Designing a minibinder against a bacterial nucleotidyltransferase family protein

A tyrosine on one of the target's helices is the landmark of this site. With its broad ring and a hydroxyl group for hydrogen bonding, it meets side chains from two helices of our binder. The target is a bacterial protein of the nucleotidyltransferase family, and the binder is a helical miniprotein of 92 residues. All structures and effects on binding here are a prediction model's educated guesses, and none has been measured.

The target sequence is: MTQRLRHLACSSAWFSAALAAVRDLGLSSWCIGAGAVRNLVWDALHGYETPSQLADVDVAYFDASDLAPETEADLQRRLHGAMPGIAWEVTNQASVHRWFEAYFGHAVEPLASLRDGVGSWPEYATAVGLCLHRDDTIEVIAPHGLDDLFDCVVRRNPARVSMATYRLRVAQKNYPARWPRVTVVHG

The starting binder is: SENDIVRKYLKKMEEALKKGDVKKAKEILIEMLKAMKNFKYIDKSTRVEIAKVLRKIGFPKEIFQSILLTIENIKFYKNLFSELISILEQYI

Co-folded model of the target and the binder:
């Protein structure tokens, strides 16, 4: 599955270009993840020729030495300059705990790494990130594995997402309407 | 910008809340959501500010989360905006 995911990313002109643009930011610990990776795989599994639309492209990085929101904003502006057709969302995983309670209603401990950040994402299938290295190798960051992603299963990650929040997310996203092979685990 | 429009509404909502006029703040929220109907993207910084103002109003957890999730996916869920607004008008 890891090799298959790398192949899909290399074969996608827009995804490859997006990886290269984020690499050019010079971050030491980063990935493109979540919805962009899910769309890449599920479009391929359904034989879709045109990439499905995204609300945003999530860029996660980890830098505990610089938690300033202005740094995130500057990185996001640079990406918009490089590929202006993409709704980039840049998040320092080291700063998540500073805004998480305001947004989600409960406090969380600071994350310790990029991998911990990816592992905390709300659904196992989307808790996946890809990083393009200087030698053009693609690293896959998948703390929960790739089974749910390639099996088209939506399943709650209980680490940071309540059942109530999960139910609202899956109702709003309506994944099976877009990808008929997707199964949503409601429990 | 779309973010700037949202921030102007948030300022008005905060002014109403400083006067203790929670009903006015909820009315301004509905006006904001109606203005956002055709917006394409609201950045994370602005969404966090929305969340902070919504907590001062004091919605039930489910309604609070529904507002934020709808705004997070603003590009794709325009018909859900109408449903959300209808629910909020009942709640007010």
């Amino acid at each position: 599955m890891t090799q298959r995911l790398r192949h899909l990313a290399c074969s996608s002109a827009w995804f490859s270009a997006a990886l290269a643009a984020v690499r050019d930011l010079g971050l030491s610990s980063w990935c493109i993840g979540a919805g962009a990776v899910r769309n890449l795989v599920w479009d391929a599994l359904h034989g879709y020729e045109t990439p499905s639309q995204l609300a945003d492209v999530d860029v996660a990085y980890f830098d505990a030495s610089d938690l300033a929101p202005e740094t995130e904003a500057d990185l996001q502006r640079r990406l918009h300059g490089a590929m202006p057709g993409i709704a980039w969302e840049v998040t320092n995983q080291a700063s998540v705990h500073r805004w998480f309670e305001a947004y989600f209603g409960h406090a969380v401990e600071p994350l310790a790494s990029l991998r911990d950040g990816v592992g905390s994402w709300p659904e196992y299938a989307t808790a996946v990130g890809l990083c393009l290295h200087r030698d053009d190798t693609i690293e896959v960051i998948a703390p929960h594995g790739l089974d749910d992603l390639f099996d088209c299963v939506v399943r709650r990650n209980p680490a940071r997402v309540s059942m109530a929040t999960y139910r609202l997310r899956v109702a709003q996203k309506n994944y099976p309407a877009r990808w008929p092979r997707v199964t949503v685990v409601h429990g | 910008s779309e973010n700037d429009i949202v921030r102007k509404y948030l300022k008005k909502m905060e002014e109403a809340l400083k006067k203790g006029d929670v009903k006015k703040a909820k009315e301004i929220l509905i006006e904001m959501l109606k203005a956002m109907k055709n917006f394409k993207y609201i950045d994370k910084s602005t969404r966090v500010e929305i969340a902070k103002v919504l907590r001062k109003i004091g919605f039930p957890k489910e309604i609070f989360q529904s507002i934020l999730l709808t705004i997070e996916n603003i590009k794709f869920y325009k018909n859900l905006f109408s449903e959300l607004i209808s629910i909020l008008e009942q709640y007010i």

That tyrosine is the target's Tyr103, and the binder's Arg47, Ala51 and Leu68 lie against it. Each mutant below makes one replacement in the best design so far, which at first is the starting binder.

What happens if we change threonine 70 to alanine? The mutant is expected to bind about as well as before. Thr70, on the binder's fourth helix, hydrogen bonds to the target's Gln172, while alanine has no hydroxyl and only grazes that residue. The bond appears to be dispensable, but with nothing gained, threonine stays.

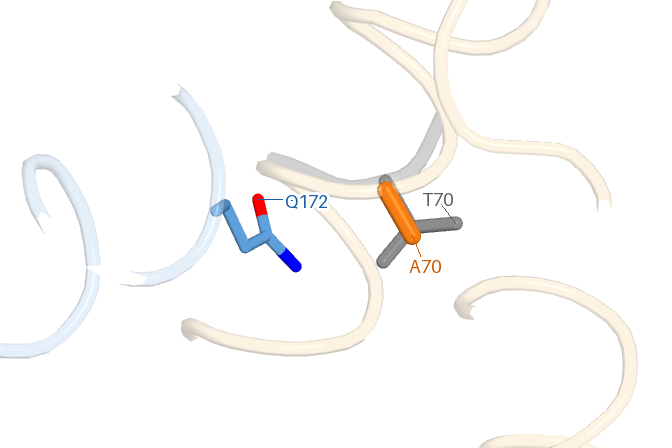
Threonine 70 to alanine beside the target's Gln172, with the old side chain in gray, the new one in orange and target residues in blue. Throughout, dashed lines are the polar contacts of just the one model drawn; the text goes by what most predictions agree on, which may be fewer bonds.

How about glutamate 62 to lysine, on the same helix? Predicted binding is essentially unchanged. Glu62 only brushes the target's Leu168, and lysine finds no lasting partner. A position so loosely involved seems able to carry either charge, and the starting design stands.

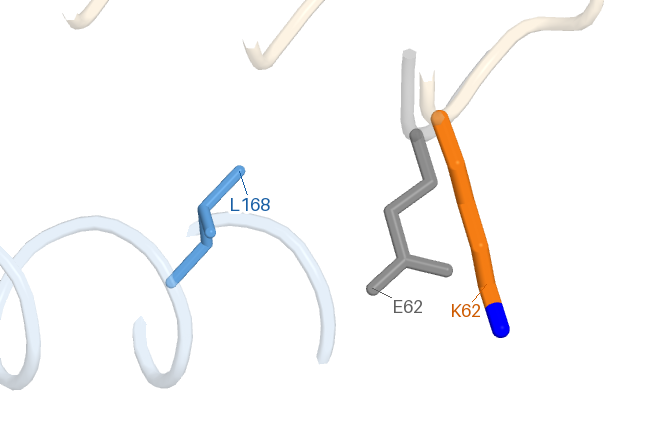
Glutamate 62 to lysine, with the target's Leu168.

What does phenylalanine 76 to lysine do? This mutant is a far poorer predicted binder. Phe76, on the fifth helix, rests against a target loop made of Gln53, Leu54 and Ala55. With lysine there, the binder can no longer be placed on the target with confidence. A charged, flexible side chain is probably a poor substitute for a nonpolar ring on this patch, and the replacement is dropped.

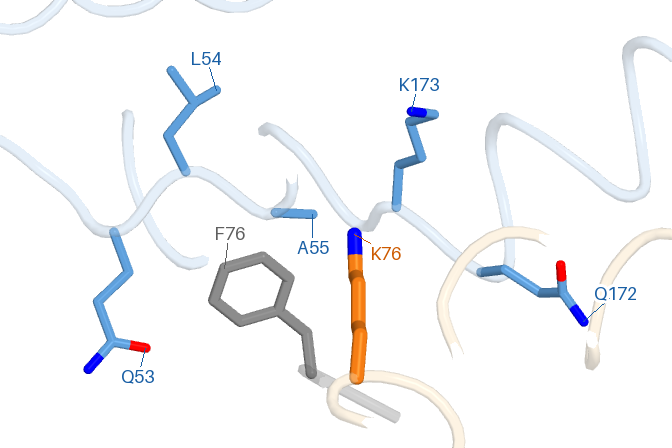
Phenylalanine 76 to lysine, with the target's Gln53, Leu54, Ala55, Gln172 and Lys173.

And next door, lysine 75 to leucine? It is expected to be neither a stronger nor a weaker binder. Lys75 skims the target's Gln53 and Leu54, and leucine skims only Leu54. The extra nonpolar surface finds little to settle against, so lysine remains.

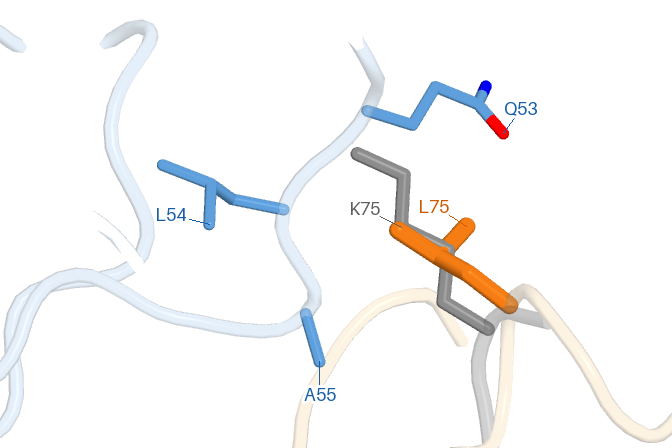
Lysine 75 to leucine, with the target's Gln53, Leu54 and Ala55.

On the third helix, what comes of changing lysine 44 to tyrosine? We get a design that is expected to be a much weaker binder. Lys44 forms a salt bridge with the target's Glu72, hydrogen bonds to Thr91, and lies along Glu89 and Trp99. The tyrosine mutant has no reliable placement on the target and is set aside. Tyrosine can hydrogen bond, but it is bulky and lacks the positive charge that suits this acidic spot.

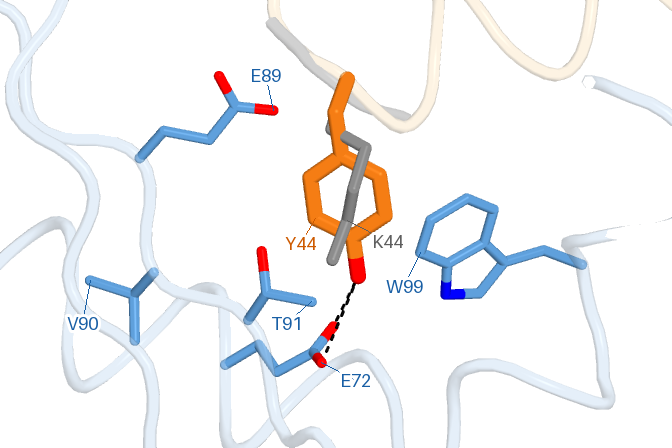
Lysine 44 to tyrosine, with the target's Glu72, Glu89, Thr91 and Trp99.

What about lysine 44 to valine? This too is a far poorer predicted binder, and again the modelled complex is uncertain. Valine is short and nonpolar, so it can offer neither the salt bridge to the target's Glu72 nor the hydrogen bond to Thr91. Since a large and a small side chain both fare badly, the likely loss is lysine's combination of reach and charge. Lys44 stays.

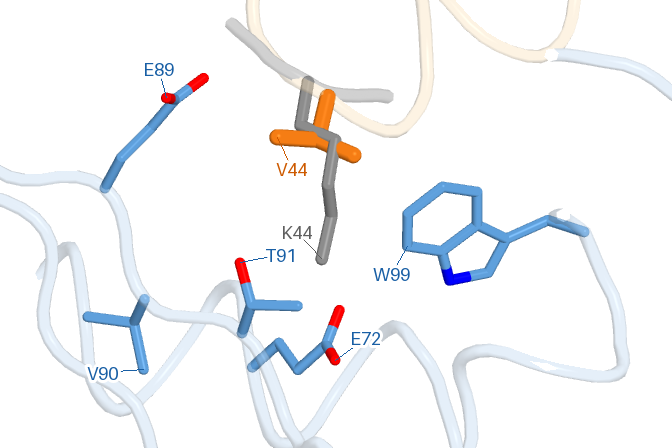
Lysine 44 to valine, with the target's Glu72, Glu89, Thr91 and Trp99.

What if we change tyrosine 41 to phenylalanine, in a binder loop? The prediction is for much the same binding. Both rings sit against the target's Asp56 and Ala87. Removing the hydroxyl removes a hydrogen bond to the target's Glu89, while the backbone of the binder's Lys44 picks one up with that same residue. The hydroxyl looks optional, though we continue with tyrosine.

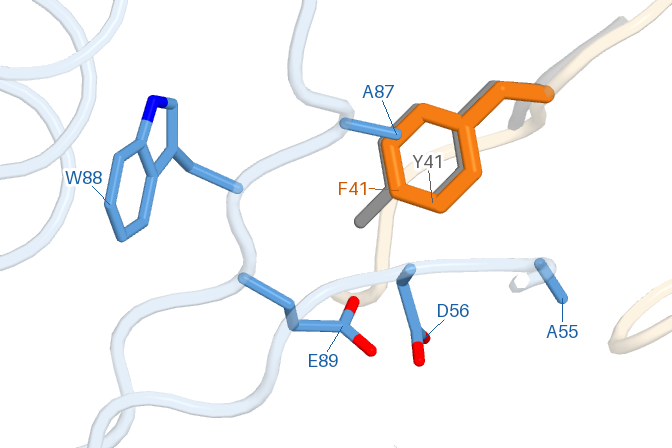
Tyrosine 41 to phenylalanine, with the target's Asp56, Ala87 and Glu89.

How does lysine 61 to glutamate, on the fourth helix, turn out? The mutant is expected to be a much stronger binder, and it becomes the best design so far. Lys61 lightly touches the target's Ser162, whereas glutamate lightly touches Phe104 and Gly105. Meanwhile the binder's Gln65 trades its hydrogen bond to the target's Thr165 for one to the backbone of Tyr103. The reversed charge may help this helix settle toward Tyr103, but such faint contacts do not explain so large a gain.

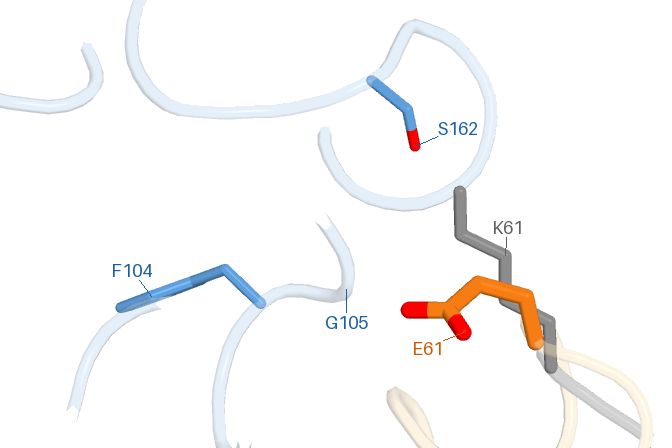
Lysine 61 to glutamate, with the target's Phe104, Gly105 and Ser162.

With Glu61 in place, what is the effect of arginine 55 to histidine? The result is a much poorer predicted binder. Arg55 reaches from the third helix to hydrogen bond with the backbone of the target's Ala102, while histidine keeps no stable contact. Backbone carbonyls near the end of a helix are good partners for a long, positive side chain, and histidine is probably too short and too weakly charged. We keep arginine.

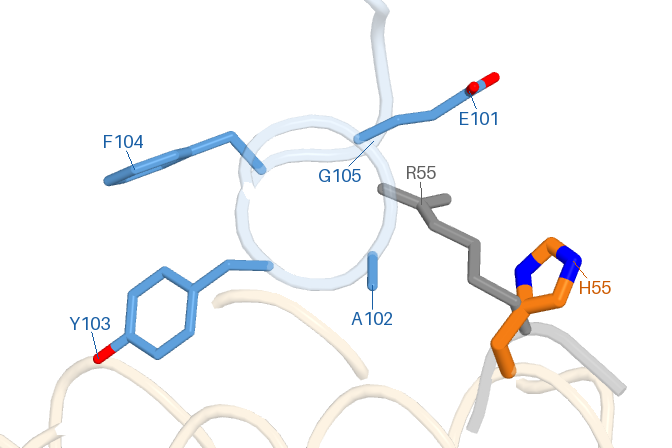
Arginine 55 to histidine, with the target's residues from Glu101 to Gly105.

Back on the fifth helix, what about phenylalanine 76 to serine? This one is expected to be a weaker binder. In the current design the ring leans on the target's Gln53, and serine has no consistent contact at all. A small polar group presumably leaves the loop uncovered, so Phe76 is retained.

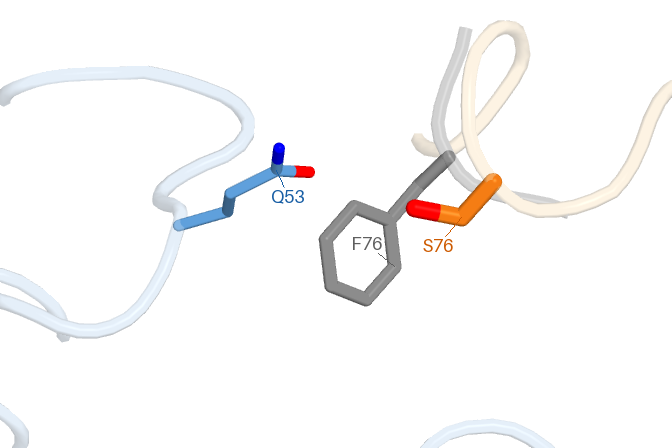
Phenylalanine 76 to serine, with the target's Gln53.

What follows from changing leucine 69 to glutamate? It makes a far poorer predicted binder and is discarded. Leu69, on the fourth helix, nestles against the target's Leu168 and Arg169. Glutamate lies against Gln172 instead and forms no salt bridge with the arginine. The binder's Val48 and Arg55 gain contacts with the target's Tyr103, but Asn73 and Tyr77 lose their hydrogen bonds to its Lys173, and Lys44 comes away from its Glu89. Putting a charge on this nonpolar contact seems to unsettle a wide area.

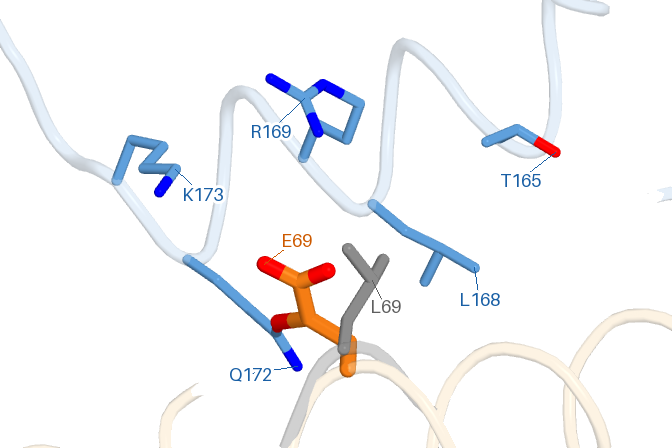
Leucine 69 to glutamate, with the target's Leu168, Arg169, Gln172 and Lys173.

What do we get from tyrosine 77 to asparagine? The mutant is a better predicted binder and takes over as the best design so far. Tyr77, on the fifth helix, lies against the target's Gln172 and hydrogen bonds to the backbone of Lys173. Asparagine gives up both and hydrogen bonds to Gln172 instead. A compact amide may simply fit this polar spot more comfortably than a large ring.

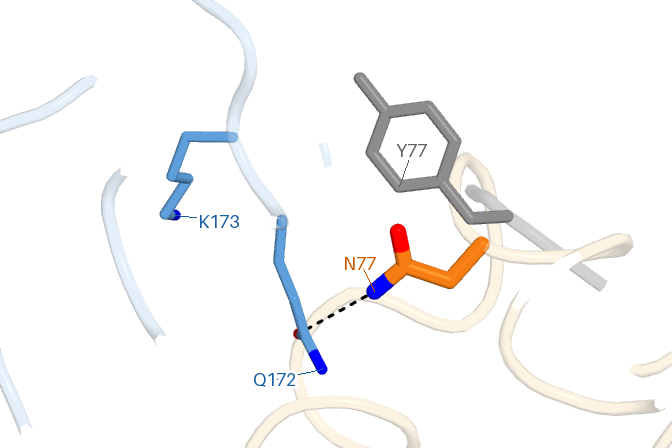
Tyrosine 77 to asparagine, with the target's Gln172 and Lys173.

Now that its neighbor is asparagine, how does phenylalanine 76 to lysine fare? Once more it is expected to be a much weaker binder. The ring's contacts with the target's Gln53, Leu54 and Ala55 disappear, and lysine holds on to nothing in their place. Farther off, the binder's Tyr41 parts from the target's Asp56, and Lys44 from Glu89. Position 76 may therefore help seat other parts of the binder, and phenylalanine stays.

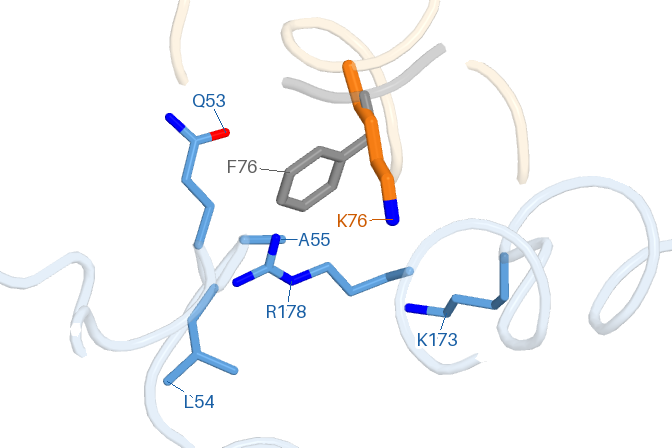
Phenylalanine 76 to lysine, with the target's Gln53, Leu54, Ala55, Lys173 and Arg178.

What about phenylalanine 64 to isoleucine, on the fourth helix? This is expected to be a stronger binder, so it is the new best design so far. Phe64 makes only glancing contact with the target's Ala102 and Tyr103, and isoleucine makes none that persists. However, the binder's Arg55 now rests against Ala102. The benefit may be indirect, with the smaller side chain letting nearby residues settle closer.

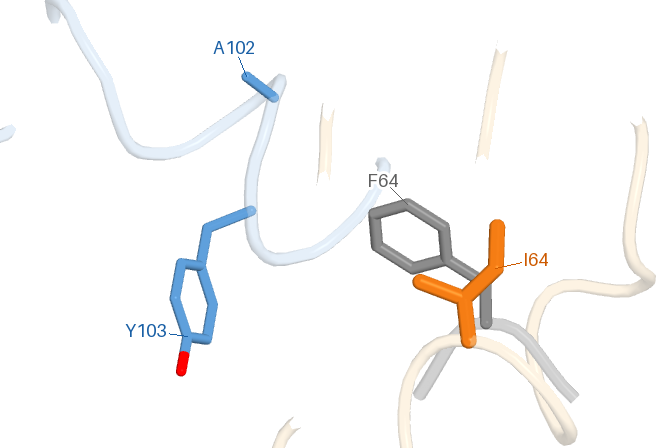
Phenylalanine 64 to isoleucine, with the target's Ala102 and Tyr103.

Carrying Ile64 forward, what happens with phenylalanine 76 to leucine? Predicted binding stays about level. Leucine still covers the target's Gln53 and Ala55, though not Leu54. The binder's Gln65 gains contact with the target's Phe104, and Asn77 loses its hydrogen bond to Gln172. An aromatic ring is apparently not required, but leucine is not adopted.

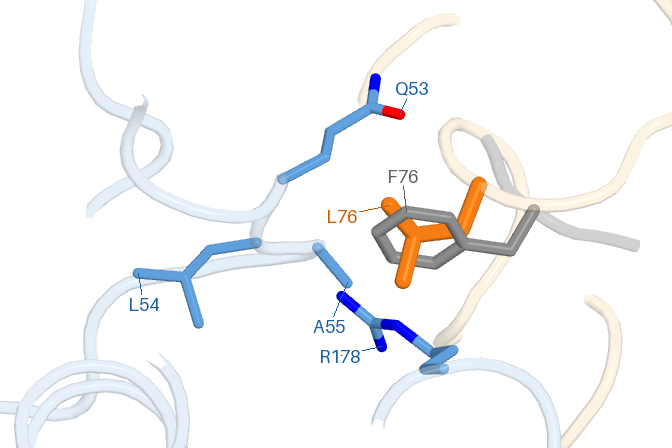
Phenylalanine 76 to leucine, with the target's Gln53, Leu54 and Ala55.

And phenylalanine 76 to valine? It is also a roughly equal predicted binder, so the best design so far is unchanged. Valine sits against the target's Gln53 alone. The binder's Lys75 swaps a hydrogen bond to the backbone of Leu54 for one from its own backbone to Gln53, and Gln65 and Asn77 change as they do with leucine. Set beside serine and lysine, this suggests that nonpolar character matters more here than size.

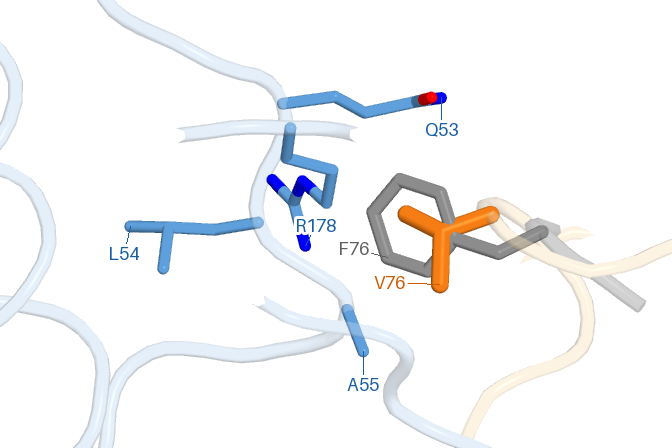
Phenylalanine 76 to valine, with the target's Gln53, Leu54 and Ala55.

What does glutamate 61 to arginine do? The mutant is expected to be a weaker binder, and glutamate is kept. Glu61 grazes the target's Tyr103, Phe104 and Gly105, while arginine grazes Phe104, Gly105 and His106. The binder's Gln65 gains contact with Phe104, but Ala51 slips off Tyr103, Arg55 loses its hydrogen bond to that residue's backbone, and Asn77 loses its bond to Gln172. Both positive residues tried here trail glutamate, which points to a preference for negative charge, even without a salt bridge to account for it.

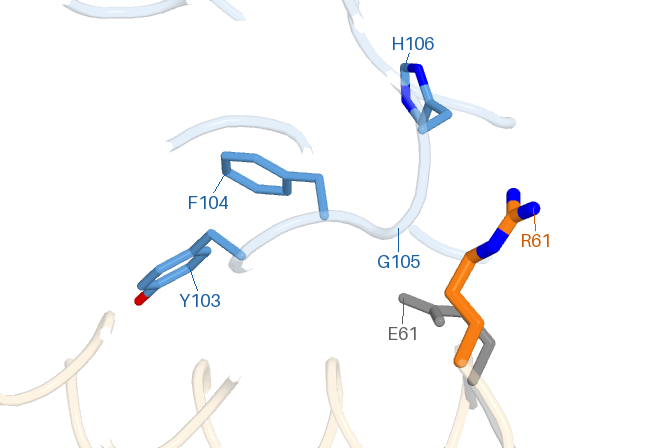
Glutamate 61 to arginine, with the target's Tyr103, Phe104, Gly105 and His106.

The best design overall combines lysine 61 to glutamate, phenylalanine 64 to isoleucine and tyrosine 77 to asparagine. It is a far better predicted binder than the starting design, and its interface is modelled with confidence.

Its sequence is: SENDIVRKYLKKMEEALKKGDVKKAKEILIEMLKAMKNFKYIDKSTRVEIAKVLRKIGFPEEIIQSILLTIENIKFNKNLFSELISILEQYI

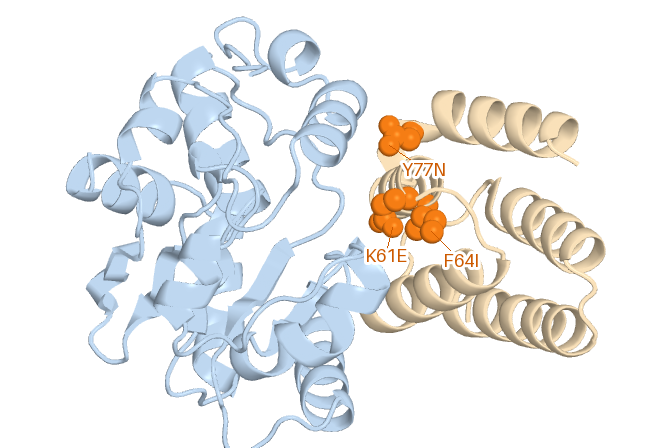
The final complex, with the target in pale blue, the binder in pale orange and the side chains that differ from the start as orange spheres.

So what does this target want? The predictions favor a binder that surrounds the target's Tyr103. The binder's Arg47, Val48, Ala51 and Leu68 lie against it, and Arg47, Arg55, Gln65 and the binder's own Glu72 supply hydrogen bonds, although of these only Arg55 is tested by replacement. They favor long, positive side chains at binder positions 44 and 55: lysine for the target's Glu72 and Thr91, and arginine for the backbone around its Ala102. They also favor nonpolar side chains at 69 and 76: leucine against the target's Leu168 and Arg169, and phenylalanine, leucine or valine against its Gln53 loop.

Around that core, predicted binding is better with glutamate at binder position 61, isoleucine at 64 and asparagine at 77, while positions 41, 62, 70 and 75 each tolerate the one alternative tried. The choices to avoid, as far as the predictions go, are tyrosine or valine at 44, histidine at 55, a positive charge at 61, glutamate at 69, and lysine or serine at 76.